# Nanobody substitutions against a DUF1801 protein

The target is a DUF1801 domain-containing protein from Terriglobia. Its site combines helices, strands and loops.

Target sequence: MPAARKAPSKANADFKPVFAALQQILKPYEGRLKAVHDNPDYYYLETHEPTYKNRRMFFAAVRTGRNYVSYHLMPVYGIPELQKSISPALKKRMQGKACFNFTQVDEACFKELAALTKEGFAKFKNIKFI

Starting nanobody: QVQLQESGGGLVQAGGSLRLSCAASGRIDDLDTLGWFRQAPGTEREFVAAIIEMFGSTYYADSVKGRFTISIDKAKNTVYLQMNSLKPEDTAVYYCAAGEFRGIDLSYQYWGQGTQVTVSS

The site includes target M74, Y77 and F124 in helices, Y44 and H72 in strands, and Y52, K53 and R55 in a loop. Numbering is sequential along each chain, with no antibody scheme. All structures and binding effects here are computed, not measured.

Each variant is made from the incumbent, the best design so far, and replaces it only by doing better. Substitutions are always in the binder, whose binding loops are CDR1, CDR2 and CDR3.

## F55L, S57R, F101L and G103Q

Binder F55 nestles among target M74, G78, I79, F124, I127 and F129, and S57 hydrogen-bonds to the target's G78 backbone. F101 rests on target M74 and Y77, while G103 grazes target Y44 and F58. What happens when all four change?

The variant is predicted to impair binding severely. No reliable pose emerges, so the cause is uncertain, though losing two aromatic rings may contribute.

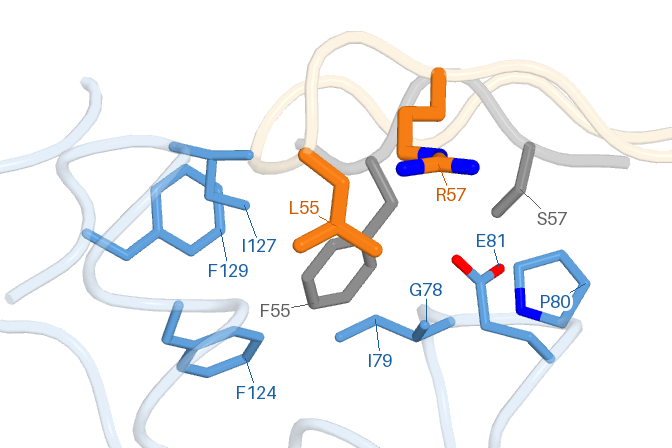
F55L and S57R near target G78, I79, P80 and F124, with old side chains gray, new ones orange and target residues blue. The close-ups each come from a single predicted structure, whose polar contacts are dashed; the text counts only contacts that most of the models share.

## S57G and L106F

Binder S57 contacts target G78 and P80, and L106 lies against target M74 and Y77. How do glycine and phenylalanine fare in their places?

The pair is computed to be unfavorable. F106 additionally reaches target F58 and A98, but G57 holds no stable contact, and binder F55 loses target F129. The extra packing may not repay these losses.

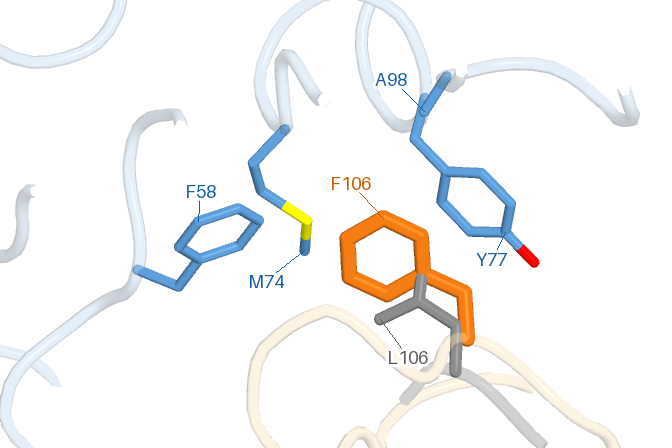
L106F beside target F58, M74, Y77 and A98.

## D32S, I52L, S57G and L106F

Binder D32 forms a salt bridge with target R55, and I52 leans on target Y77. What if their substitutions join the previous pair?

The combination is predicted to be very harmful, and its pose is unresolved. Removing the salt bridge or reshaping the contact with Y77 may compound the earlier damage.

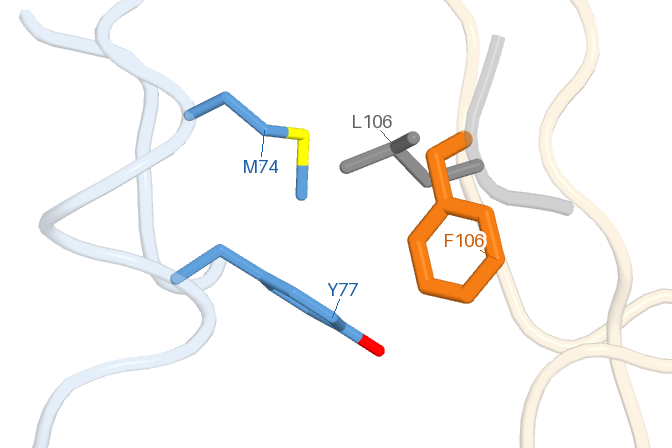
L106F with target M74 and Y77.

## T33E and M54A

Binder T33 has no lasting contact, whereas M54 touches target Y52, M57, M74 and F129. What comes of adding an acid and trimming the methionine?

The variant is predicted to improve binding and becomes the incumbent. E33 hydrogen-bonds to target Y77, while A54 retains only target Y52, through packing and its backbone hydrogen bond. The new bond may outweigh the lost packing, although neither substitution is tested alone.

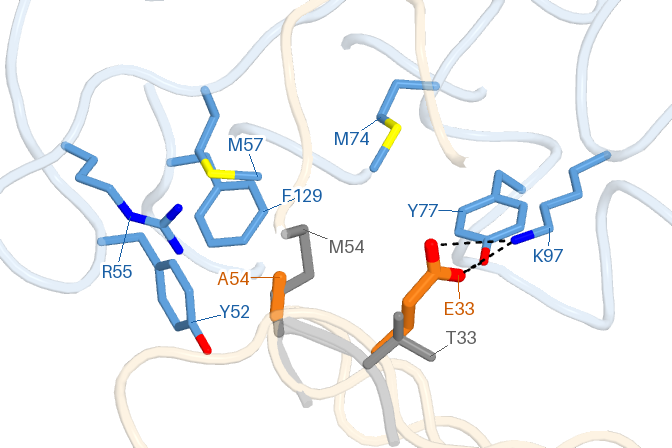
M54A and T33E among target Y52, M57, M74, Y77 and F129.

## D32E and L106A

Binder D32 pairs with target R55, and L106 covers target M74 and Y77. What follows from lengthening the first and shortening the second?

Predicted binding is greatly impaired. E32 keeps the salt bridge, but A106 loses its contacts and binder F101 comes off target Y77. The backbone bond from binder A54 to target Y52 also goes. Uncovering the hydrophobic patch is a plausible cause.

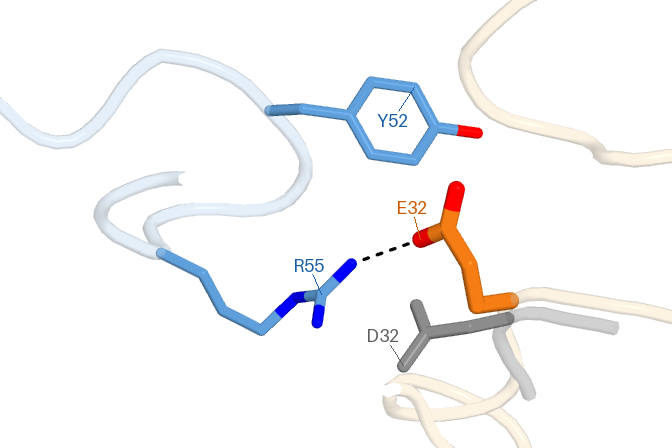
D32E near target Y52 and R55.

## E53D

Binder E53 only brushes target Y52 and K53. Does a shorter acid make a difference?

The substitution is predicted to be harmless but brings no gain, so the incumbent stays. Binder D53 and D32 both gain salt bridges to target K53. Such pairs may barely repay the cost of shedding water.

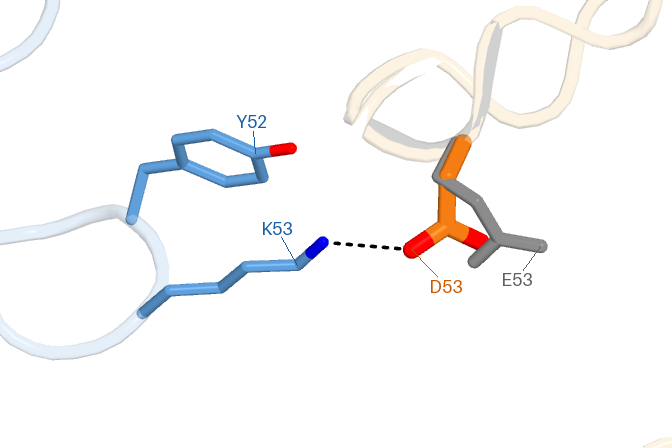
E53D beside target Y52 and K53.

## E33T and R102S

Binder E33 hydrogen-bonds to target Y77, while R102 has no consistent target partner. What if threonine returns and the arginine becomes serine?

Together they are predicted to impair binding. T33 scarcely reaches Y77, and S102 remains out of contact. Losing the glutamate's hydrogen bond is the likelier explanation, though R102 could matter indirectly.

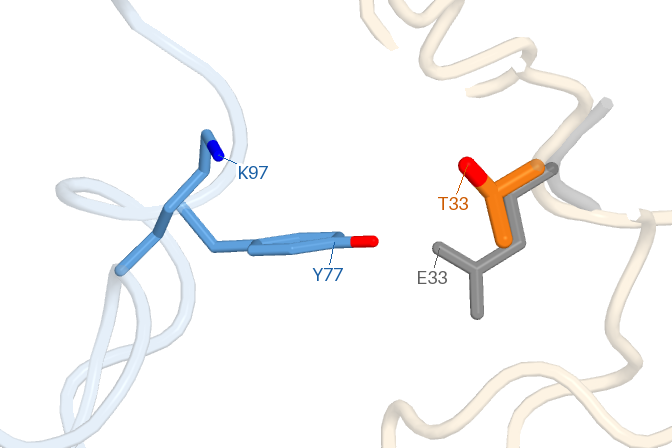
E33T near target Y77 and K97.

## L31I

Binder L31 makes glancing contact with target K53. What does moving its side-chain branch do?

The change is computed to be about neutral and is not kept. I31 gains a backbone hydrogen bond to K53, and binder E33 settles against target Y77, but these adjustments apparently add little.

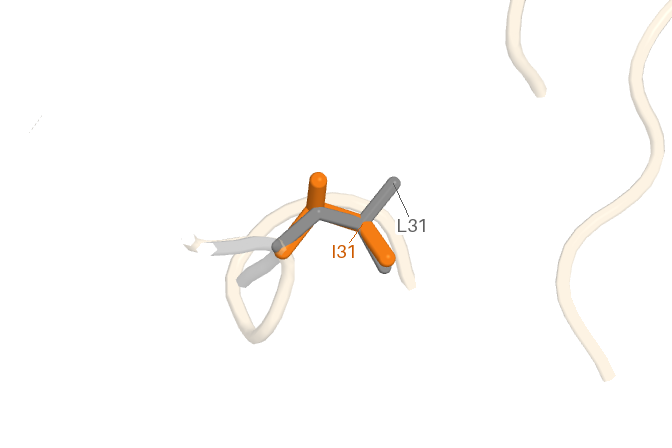
L31I, with no target residue near enough to be drawn.

## F101V and Y108W

Binder F101 sits on target M74 and Y77, while Y108 makes no stable contact. How do a smaller residue at 101 and a larger one at 108 compare?

This pair is predicted to be harmful. V101 touches the same partners, W108 finds none, and binder F55 loses target I79. Valine may cover the patch less fully than a ring, although an effect of W108 cannot be excluded.

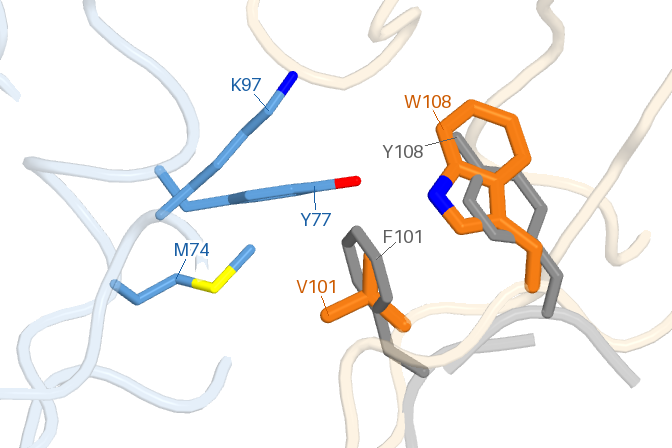
F101V and Y108W with target M74, Y77 and K97.

## D29S, L31I, E53D and E100R

The backbone of binder D29 hydrogen-bonds to target K53, which L31 and E53 only skim. E100 has no lasting contact. What happens when the four substitutions come together?

The set is computed to be favorable and is carried forward. The S29 and I31 backbones bond to target R55 and K53 respectively, D53 bonds to target Y52, and binder D32 adds a salt bridge to target K53. R100 lies against target R55 despite their like charges. Since L31I and E53D are each neutral alone, the gain probably involves D29S, E100R or a cooperative effect.

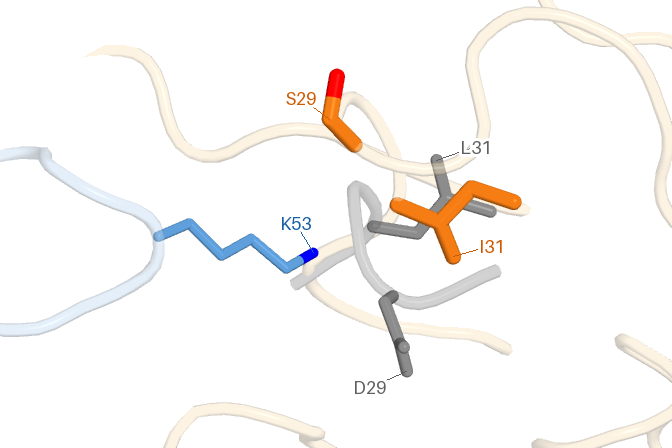
D29S and L31I near target K53, with the old binder laid onto the new pose.

## S29R and G103S

Binder S29 bonds through its backbone to target R55, and G103 lightly touches target Y44 and F58. What do larger residues do here?

They are predicted to impair binding sharply. R29 bonds to target K53 but brings more positive charge near target R55, already next to binder R100. S103 presses on target Y44. Repulsion, or a need for glycine's size and flexibility, could explain the loss.

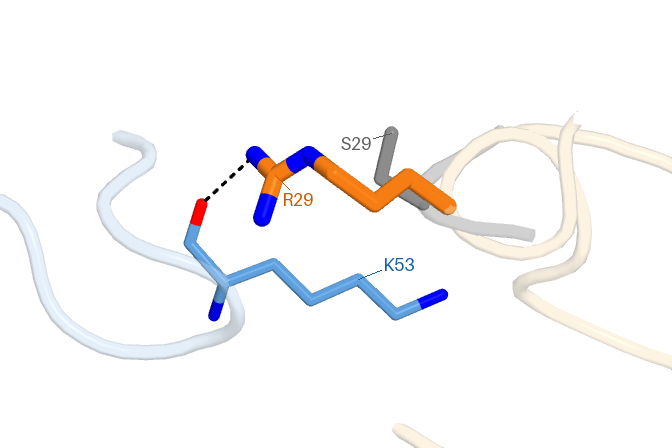
S29R beside target K53.

## S29N, D53G, F55W and G103Q

Binder S29 and D53 bond to target R55 and Y52 respectively. F55 occupies the patch around target F124, and G103 borders target Y44. How does this set fare?

It is computed to be strongly unfavorable, with no trustworthy pose to inspect. Tryptophan or glutamine may be too bulky, but no single substitution can be blamed.

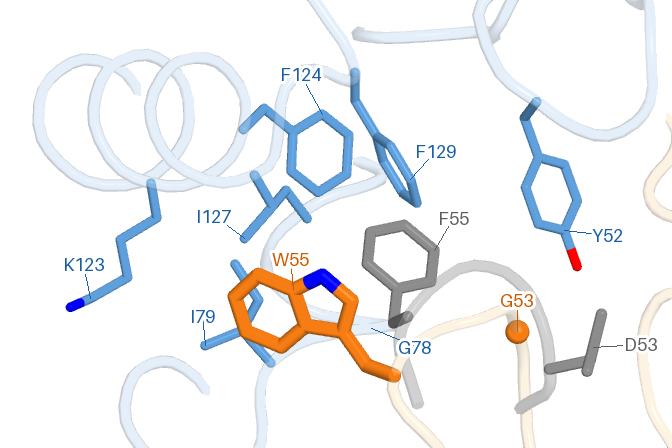
F55W and D53G among target Y52, I79, F124, I127 and F129.

## G99M

Binder G99 has no persistent contact with the target. What does methionine do there?

It is predicted to be helpful, giving a new incumbent. M99 just grazes target Y77, and binder D32 gains a hydrogen bond to target Y52. Direct contact explains little, so methionine may instead support the binding loops.

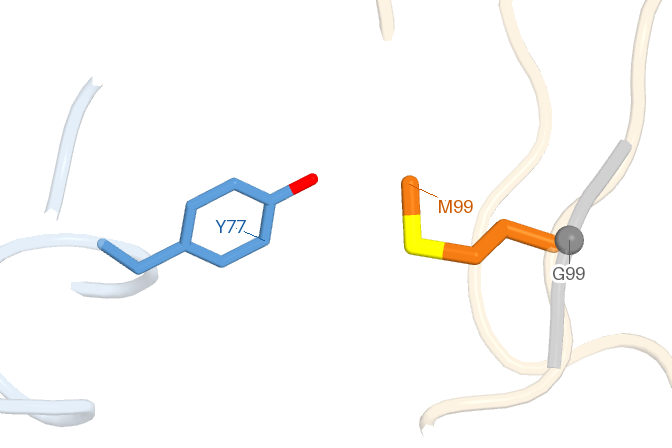
G99M near target Y77.

## S29N, I31L, D32F and S57G

Binder S29 and I31 make backbone bonds to target R55 and K53, and D32 engages both of those plus target Y52. S57 holds target G78 and P80. What results from replacing all four?

The variant is predicted to impair binding. F32 trades the salt bridges for packing against target M74 and Y77. N29 bonds to target K53, but L31 and G57 lose their hydrogen bonds. The new contacts probably cannot replace the polar network.

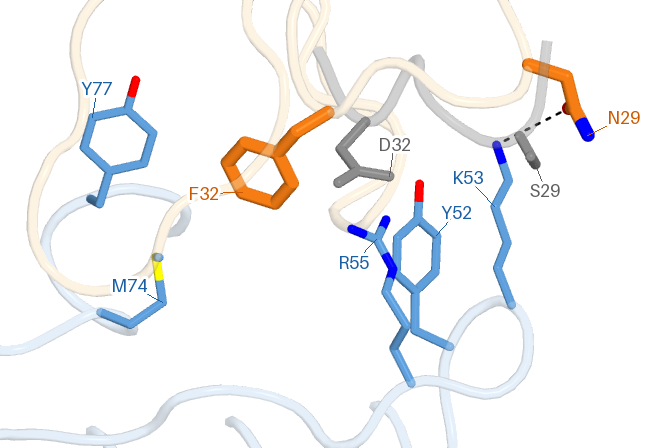
D32F and S29N with target Y52, K53, R55, M74 and Y77.

## Y59H

Binder Y59 hydrogen-bonds to the backbone of target Y77 and I79 and rests on target P80. How does histidine compare?

Predicted binding is essentially unchanged, and the incumbent stands. H59 lies against target G78 and P80 without those bonds, suggesting that they contribute little overall.

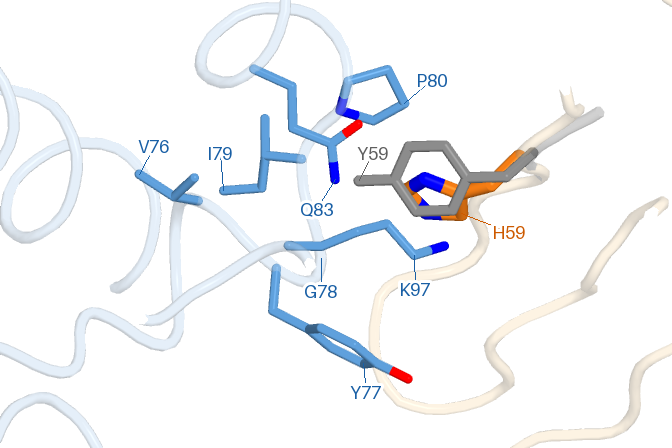
Y59H near target Y77, G78, I79 and P80.

## Y59V

Binder Y59 still contacts target Y77, I79 and P80. What if valine removes the ring altogether?

The substitution is predicted to be harmless, with no gain to displace the incumbent. V59 has only a faint contact with target K97, so the tyrosine's interactions appear dispensable.

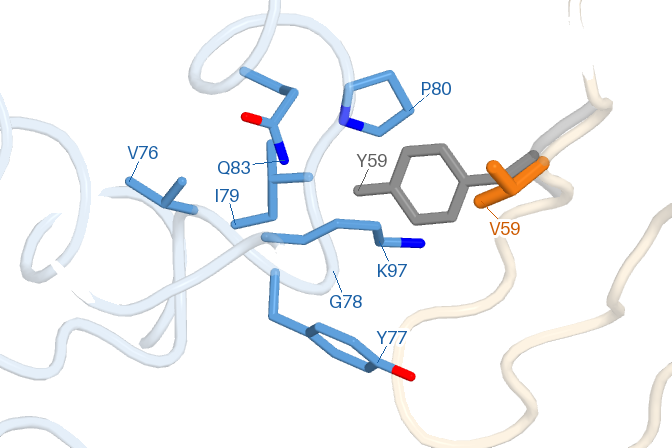
Y59V near target Y77, I79, P80 and K97.

## The resulting design and what the target wants

The best design carries D29S, L31I, T33E, E53D, M54A, G99M and E100R. It is predicted to bind far better than the start, with a confidently modelled interface.

Final sequence: QVQLQESGGGLVQAGGSLRLSCAASGRISDIDELGWFRQAPGTEREFVAAIIDAFGSTYYADSVKGRFTISIDKAKNTVYLQMNSLKPEDTAVYYCAAMRFRGIDLSYQYWGQGTQVTVSS

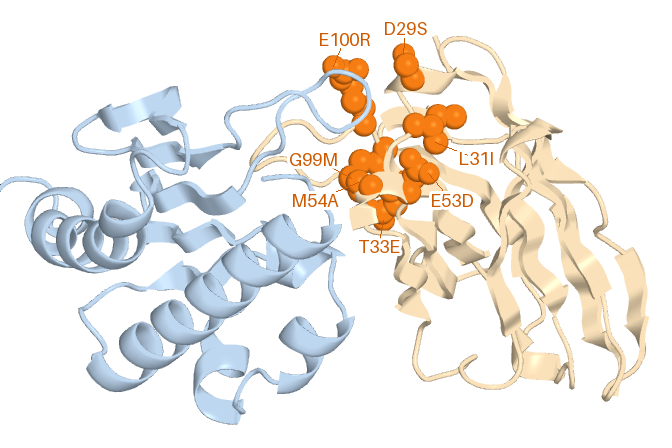
The final complex, with the target pale blue, the binder pale orange and side chains that differ from the start as orange spheres.

The predictions favor broad hydrophobic coverage. Binder F55 fits among target I79, F124, I127 and F129, while binder F101 and L106 cover target M74 and Y77, with binder I52 also on Y77. Binder I104 contacts target Y44, F58, R63 and H72, though it is never varied.

Around this core, they favor specific polar partners: an acid at binder 32 for target K53 and R55, glutamate at 33 for target Y77, and serine at 57 for the target's G78 backbone. Methionine at binder 99 helps, alanine suffices at 54, and 59 tolerates histidine or valine.

They disfavor variants that resize binder F55, F101 or L106, replace S57 or G103, remove the acid at 32 or put arginine at 29. Each of these warnings comes from combined substitutions, so the share of any one remains an inference.